User: The target is a toxin from Lactobacillaceae.

Target sequence: MPHYQLTQQSRFKKHLKQLLQAGRFTQNDFEQVTNYLKTGDPLPEKYDDHVIKSRKPDRALFIKGSWLLIYRVEDLTVRLLDVGRHGDI

Starting nanobody, numbered sequentially along its chain: QLQLVESGGGLVQAGGSMRLSCAASGFSSSDEVGWHRQAPGKQRELVAKIFSDITEYDDSVKGRFTISRDNTKNTVYLQMNSLKVEDTAVYYCAAYDFFSDSDDYYWGQGTQVTVSS

Computed backbone of the complex, before any changes:
């Protein structure tokens, strides 16, 4: 049973669509991450999950390479805020 | 060709719960699946949709309805809790390509949900 419900912002959906279509990472790469987020299981170290100090309580992790996922945990919801290159978001 | 069959509808008292199922011949990973509903004399409206475990809900059902997808069974569910008379409608499952800019939908035939006071 998932512990968290995953929701998204409109800019996240737009950028996810673009990045998947361009092949920056695969849908499987993305879904491996969202499986951890929805279960609440500890994220492996390779994702470098951390709080963004200037945007508390927002968190960031790397899906693959330099591709960053920004998200926020609110109660039992994980809200996906944005996805993009580390330096651009 | 994708075919969708809804089930699980029926009569329920206000405050009750019901789970709808949408069985498919085969969902692809690129399919976004949604539940829509149409009450008598009203336009069909989106209730909830899901892509890659990411969910979206109409404001009228947030906190009461939950959409989920089980790819091993090619099935999408709509769990409806705290039902109200205003939720009475025919509920339709629909699927479309997440990446498409067109409205190429595959629709089920619908299942009736009736909430009595």
């Amino acid at each position: 049973m998932p512990h968290y419900q995953l929701t998204q912002q409109s800019r996240f959906k737009k950028h996810l669509k673009q990045l998947l279509q361009a092949g920056r990472f695969t849908q499987n790469d993305f879904e491996q991450v969202t499986n951890y987020l929805k279960t609440g299981d500890p994220l492996p170290e390779k994702y470098d999950d951390h709080v963004i100090k200037s945007r508390k309580p927002d968190r960031a992790l790397f899906i693959k390479g330099s591709w960053l996922l920004i998200y926020r945990v609110e109660d039992l919801t994980v809200r996906l805020l944005d996805v993009g290159r580390h330096g651009d978001i | 060709q994708l075919q969708l069959v809804e089930s699980g509808g029926g009569l329920v008292q206000a405050g009750g719960s019901m789970r709808l199922s949408c069985a498919a011949s085969g969902f692809s990973s690129s399919d976004e699946v949604g539940w829509h509903r149409q009450a008598p004399g009203k336009q069909r409206e989106l209730v909830a949709k899901i892509f890659s475990d990411i969910t979206e809900y109409d404001d009228s059902v947030k906190g009461r309805f939950t959409i989920s997808r089980d790819n091993t069974k090619n099935t999408v569910y709509l769990q409806m809790n705290s039902l109200k008379v205003e939720d009475t409608a025919v509920y339709y499952c629909a699927a479309y390509d997440f990446f498409s800019d067109s409205d190429d939908y595959y629709w089920g035939q619908g299942t009736q949900v009736t909430v009595s006071s």

All structures and outcomes here are computed predictions, not measurements.

What do the binder changes D53->Q, E56->D and D103->G do?

Model: Predicted affinity is about the same, so the starting design remains the incumbent. In CDR2, Q53 still rests against target K38 but loses aspartate's salt bridge, while D56 gains a hydrogen bond to target Q8. These effects may cancel. Position 103, in CDR3, has no lasting target contact either way.

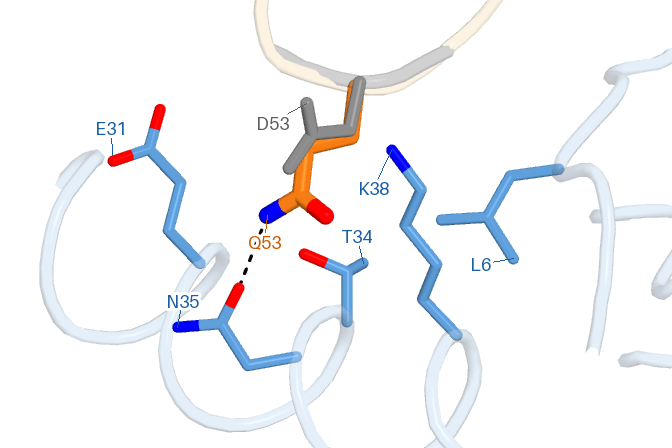
D53->Q, with the old side chain gray, the new one orange, and target residues including T34, N35 and K38 blue. Only one of the repeated predictions is pictured each time, with dashes for its possible hydrogen bonds; some don't hold up in repeat predictions, and the text doesn't count them.

User: What about F51->W with D53->N?

Model: This design comes out behind in the prediction. In the incumbent's CDR2, F51 lies against target Q27 and D53 pairs with target K38. The variant has no reliable placement, so its contacts cannot explain the loss.

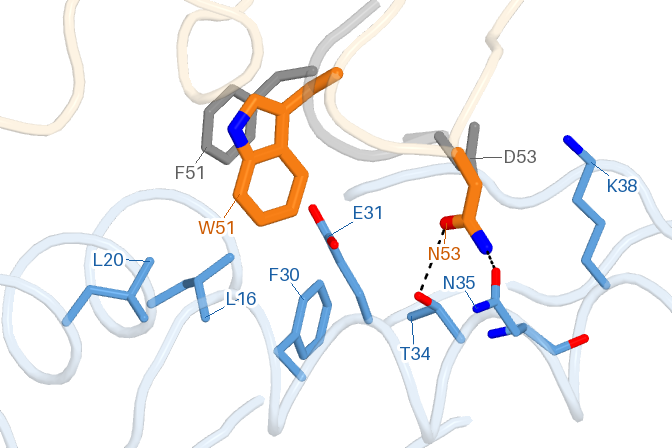
F51->W and D53->N with target L16, L20, F30, T34 and K38.

User: And F51->L with D53->E?

Model: Predicted affinity is far lower. Leucine removes the aromatic ring beside target Q27, and glutamate lengthens the acid that pairs with target K38. Either could spoil the fit, but the new binding geometry is uncertain.

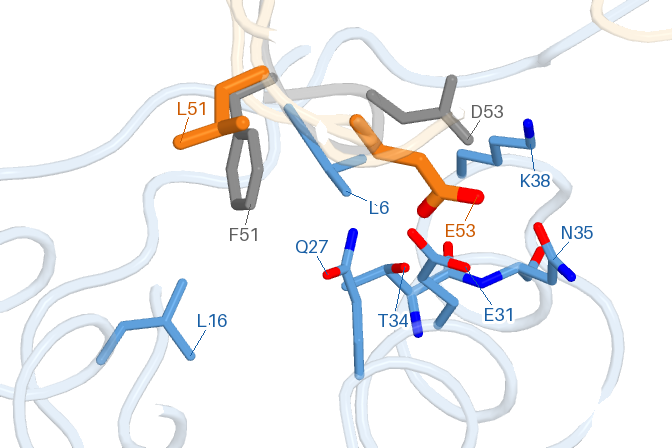
F51->L and D53->E, overlaid on the incumbent's pose, near target Q27 and K38.

User: How do E32->Q and F99->M fare?

Model: They are expected to hurt badly. In CDR1, E32 forms a salt bridge with target K13, which neutral glutamine cannot do. In CDR3, the F99 ring covers target K17, L20 and Q21. The variant cannot be placed confidently, and either change could be responsible.

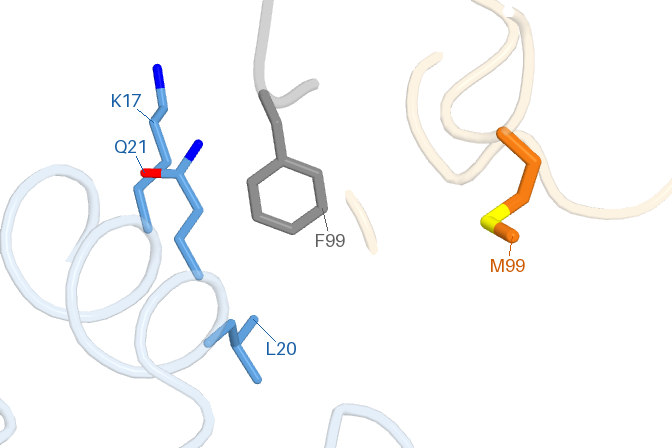
F99->M, overlaid on the incumbent's pose, beside target K17, L20 and Q21.

User: What happens with F51->W, D53->N and D103->G?

Model: Predicted affinity is higher, and this becomes the incumbent. Where F51 meets only target Q27, the larger W51 also reaches L16, L20 and F30, a hydrophobic patch on the target's helices that suits a broad ring. N53 gives up the salt bridge but stays against target K38, and its amide hydrogen-bonds to target T34 and N35.

The same pair loses without D103->G, so glycine matters in this combination despite making no steady target contact. It may act through CDR3 flexibility or the removal of a charge.

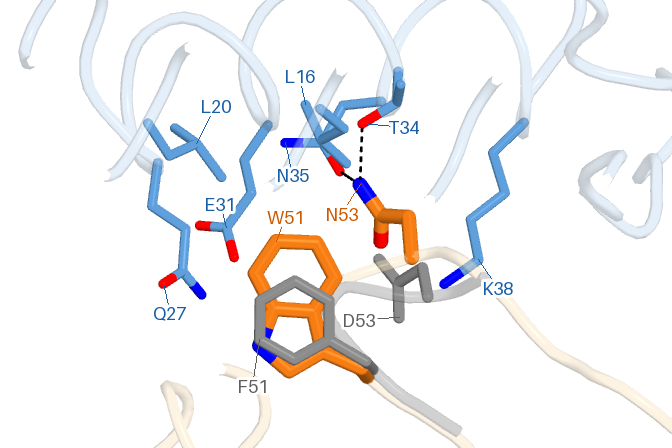
F51->W and D53->N with target L16, L20, Q27, T34, N35 and K38.

User: From there, what do S29->T and N53->D do?

Model: They are predicted to destabilize the complex greatly. In the incumbent, the backbone of CDR1's S29 bonds to target Q27, and N53 bonds to target T34 and N35. Aspartate lacks the amide's hydrogen-bond donor, a possible cause, though there is no dependable pose to support it.

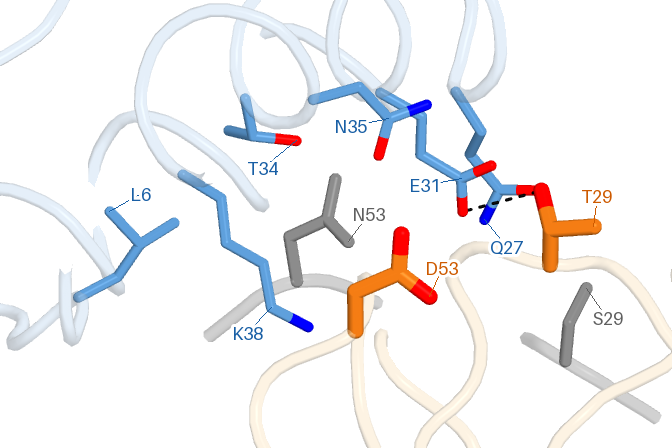
S29->T and N53->D with target Q27, T34, N35 and K38.

User: What about S30->N, V33->I and Y96->I?

Model: The design is expected to be a weaker binder. CDR1 position 30 only grazes target Q27 before and after, while positions 33 in CDR1 and 96 in CDR3 make no persistent target contact. The contacts leave this loss unexplained.

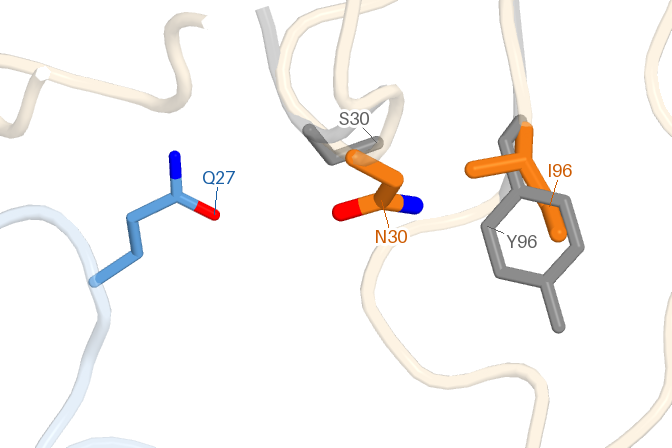
S30->N and Y96->I with target Q27.

User: And D31->Y with E56->D?

Model: This pair comes out ahead in the prediction, and both changes carry forward. CDR1 position 31 has no steady target contact in either form, and shortening the acid at 56 removes a faint touch on target Q8. Two hydrogen bonds also disappear, from binder T55 to the target's L6 backbone and from the binder's F98 backbone to target K17. None of this accounts for the gain.

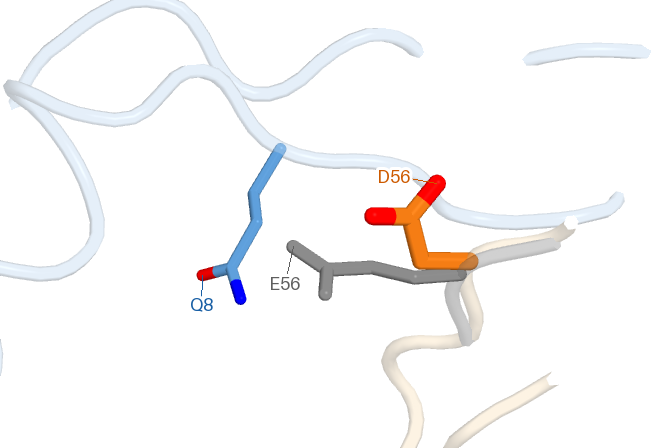
E56->D with target Q8.

User: How do Y31->L and N53->E compare?

Model: Predicted affinity is lower. Position 31 still does not engage the target. E53 leans on target K38 but lacks asparagine's bonds to T34 and N35, suggesting that the longer acid fits this helix less well. Binder T55 also trades a hydrogen bond with target Q5 for one with the L6 backbone.

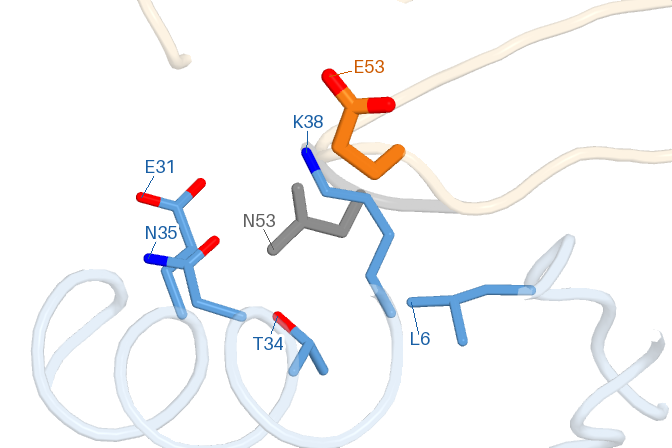
N53->E beside target T34, N35 and K38.

User: What do S52->H and N53->T do?

Model: They put the design far behind in the prediction. The small S52 in CDR2 hydrogen-bonds to target E31, right beside N53's bonds to target T34 and N35. Histidine may crowd that spot and threonine may lack the reach, but the variant's placement is too uncertain to tell.

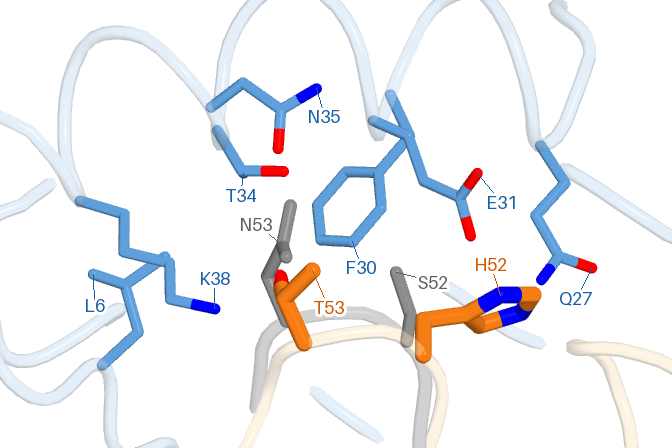
S52->H and N53->T, overlaid on the incumbent's pose, near target E31, T34 and N35.

User: What about S29->M, N53->D and F98->E?

Model: A much weaker binder is expected. All three positions touch the target in the incumbent: S29 at Q27, N53 at T34 and N35, and CDR3's F98 along K13 and K17. Glutamate might seem to suit those lysines, but it sacrifices a ring that can lie against their hydrocarbon stems. With three changes and no trustworthy pose, the cause stays open.

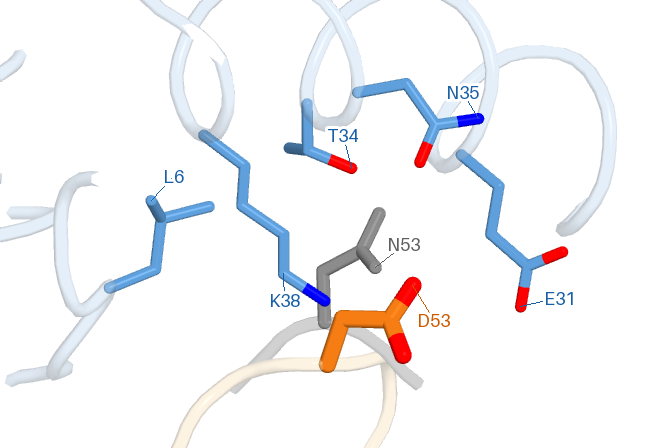
N53->D, overlaid on the incumbent's pose, near target T34, N35 and K38.

User: And W51->F with N53->G?

Model: Predicted affinity falls sharply. F51 keeps target Q27 but loses L16, L20 and F30. G53 has no side chain to bond with target T34 and N35, and only brushes L6 and K38. New contacts from binder S52 and T55 apparently cannot compensate.

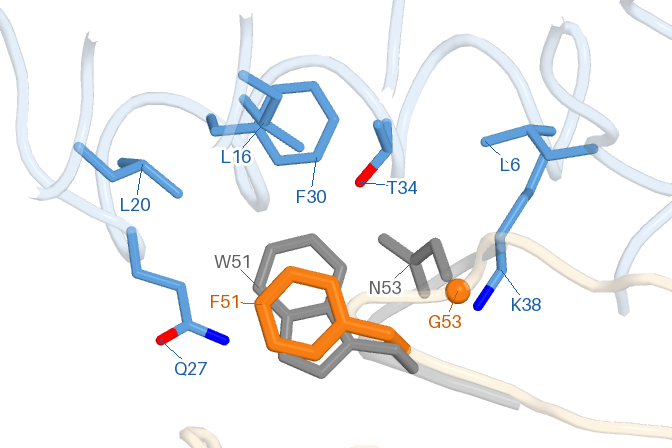
W51->F and N53->G with target L16, L20, Q27, F30 and T34.

User: How do N53->D and G103->D fare?

Model: Together they are expected to hurt. D53 recovers the salt bridge to target K38 but drops the bonds to T34 and N35, while position 103 remains without steady contact. Binder I54 and T55 gain contacts with target L6. The neutral amide's bonds may be worth more than the charge pair, although losing G103 could also contribute.

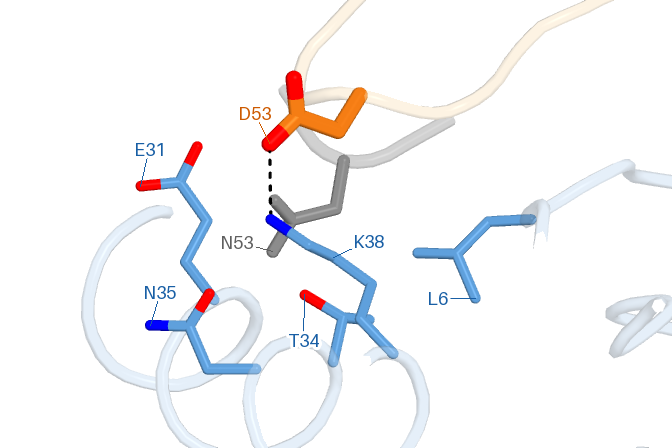
N53->D beside target T34, N35 and K38.

User: What happens with W51->F and N53->Q?

Model: The complex is predicted to be much less stable. F51 again reaches only target Q27. Q53 keeps an amide, bonds to target N35 and touches K38, but misses T34, perhaps because it is one carbon longer. Binder S52, T55 and D56 gain contacts, while Y57 comes away from target Q5. The smaller ring at 51 plausibly explains part of the loss.

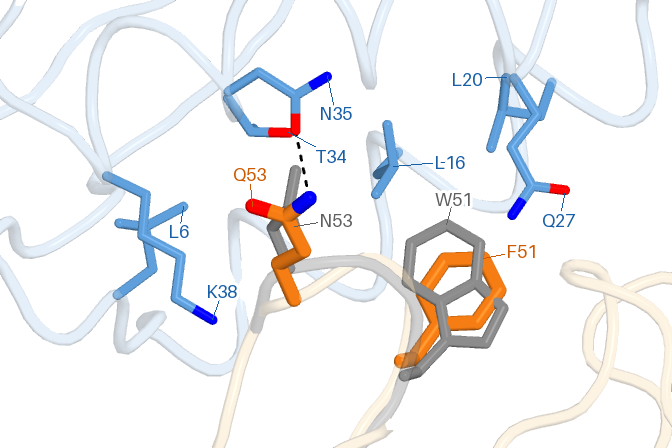
W51->F and N53->Q with target L16, L20, Q27, T34 and N35.

User: What about S29->T with S100->Q?

Model: The prediction is essentially level, so the incumbent stays. T29 keeps the hydrogen bond to target Q27, which uses the binder's backbone, and CDR3 position 100 only skims target K17 either way. This tolerance suggests that N53->D is the larger problem in its earlier pairing with S29->T.

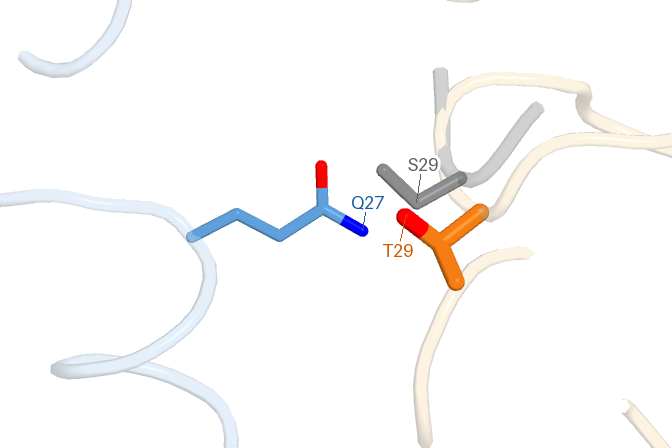
S29->T beside target Q27.

User: And Y96->I with S102->D?

Model: This design is expected to be a stronger binder and becomes the incumbent. In CDR3, I96 loses tyrosine's glancing contact with target K13, and position 102 has no steady contact before or after. Elsewhere, binder N53 gains packing and a hydrogen bond with target K38, and T55 adds a backbone hydrogen bond with target Q5, so the benefit may be indirect. Neither change can take sole credit, and Y96->I also appears in an earlier losing design.

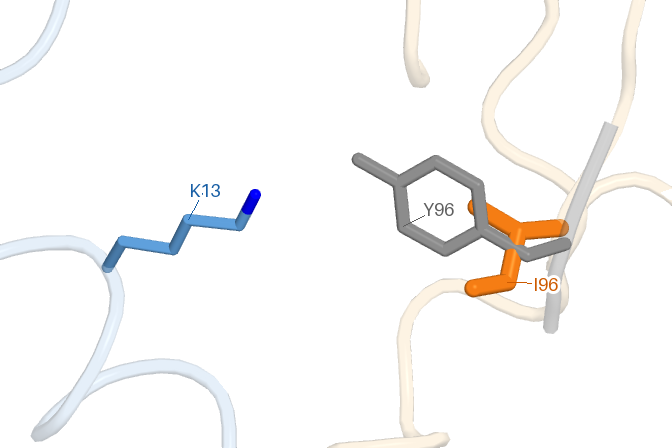
Y96->I with target K13.

User: On this background, what do W51->F and N53->G do?

Model: Predicted affinity is again far lower. F51 gives up target L16, L20 and F30, and G53 forfeits hydrogen bonds to target T34, N35 and K38. Binder S52 picks up contacts with target Q27, F30 and T34, while T55 loses its backbone bond with Q5. The repeated result supports the importance of W51 and N53 as a pair.

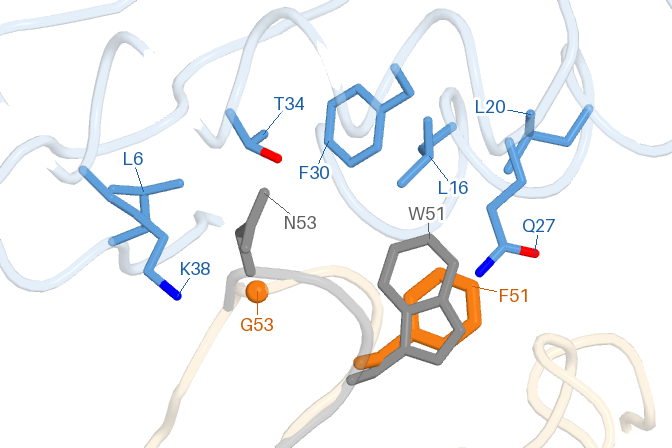
W51->F and N53->G with target L16, L20, F30, T34 and K38.

User: Which design is best overall, and what does this target want?

Model: The best carries D31->Y, F51->W, D53->N, E56->D, Y96->I, S102->D and D103->G, and its predicted affinity is far higher than the starting design's.

Its sequence: QLQLVESGGGLVQAGGSMRLSCAASGFSSSYEVGWHRQAPGKQRELVAKIWSNITDYDDSVKGRFTISRDNTKNTVYLQMNSLKVEDTAVYYCAAIDFFSDDGDYYWGQGTQVTVSS

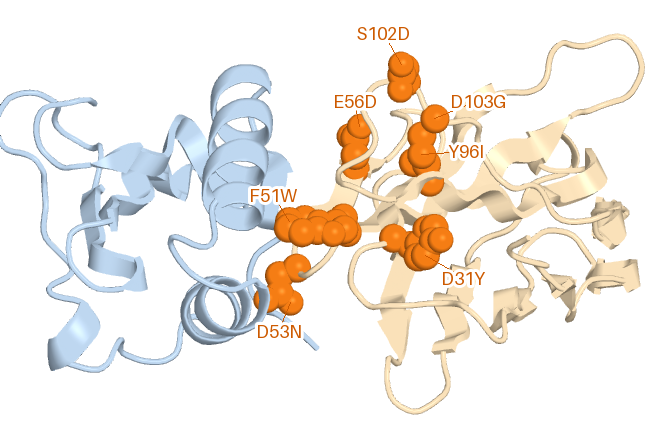
The whole final complex, with the target pale blue, the binder pale orange, and side chains that differ from the start as orange spheres.

The predictions favor an interface centered on CDR2, and this one is modelled confidently. Position 51 suits a large aromatic, with tryptophan spanning target L16, L20, Q27 and F30. Position 53 suits a short neutral amide, with asparagine bonding to target T34, N35 and K38. Around them, a small polar S52 bonds to target E31, hydrophobic I54 sits against target T7, Q8, F30 and L80, and T55 and Y57 engage the target strand carrying Q5 and L6.

Along the target's K13 to Q21 stretch, the favored design keeps rings at binder F98 and F99, with acids E32 and D101 pairing with target K13 and K17 respectively. It also keeps G103, which is predicted to help alongside W51 and N53 without steady contact of its own.

The predictions argue against smaller side chains at 51, acids or glycine at 53, bulk at 52, and removing the E32 charge or the rings at 98 and 99. These warnings all come from combined changes, and are best supported at 51 and 53, where the pattern repeats.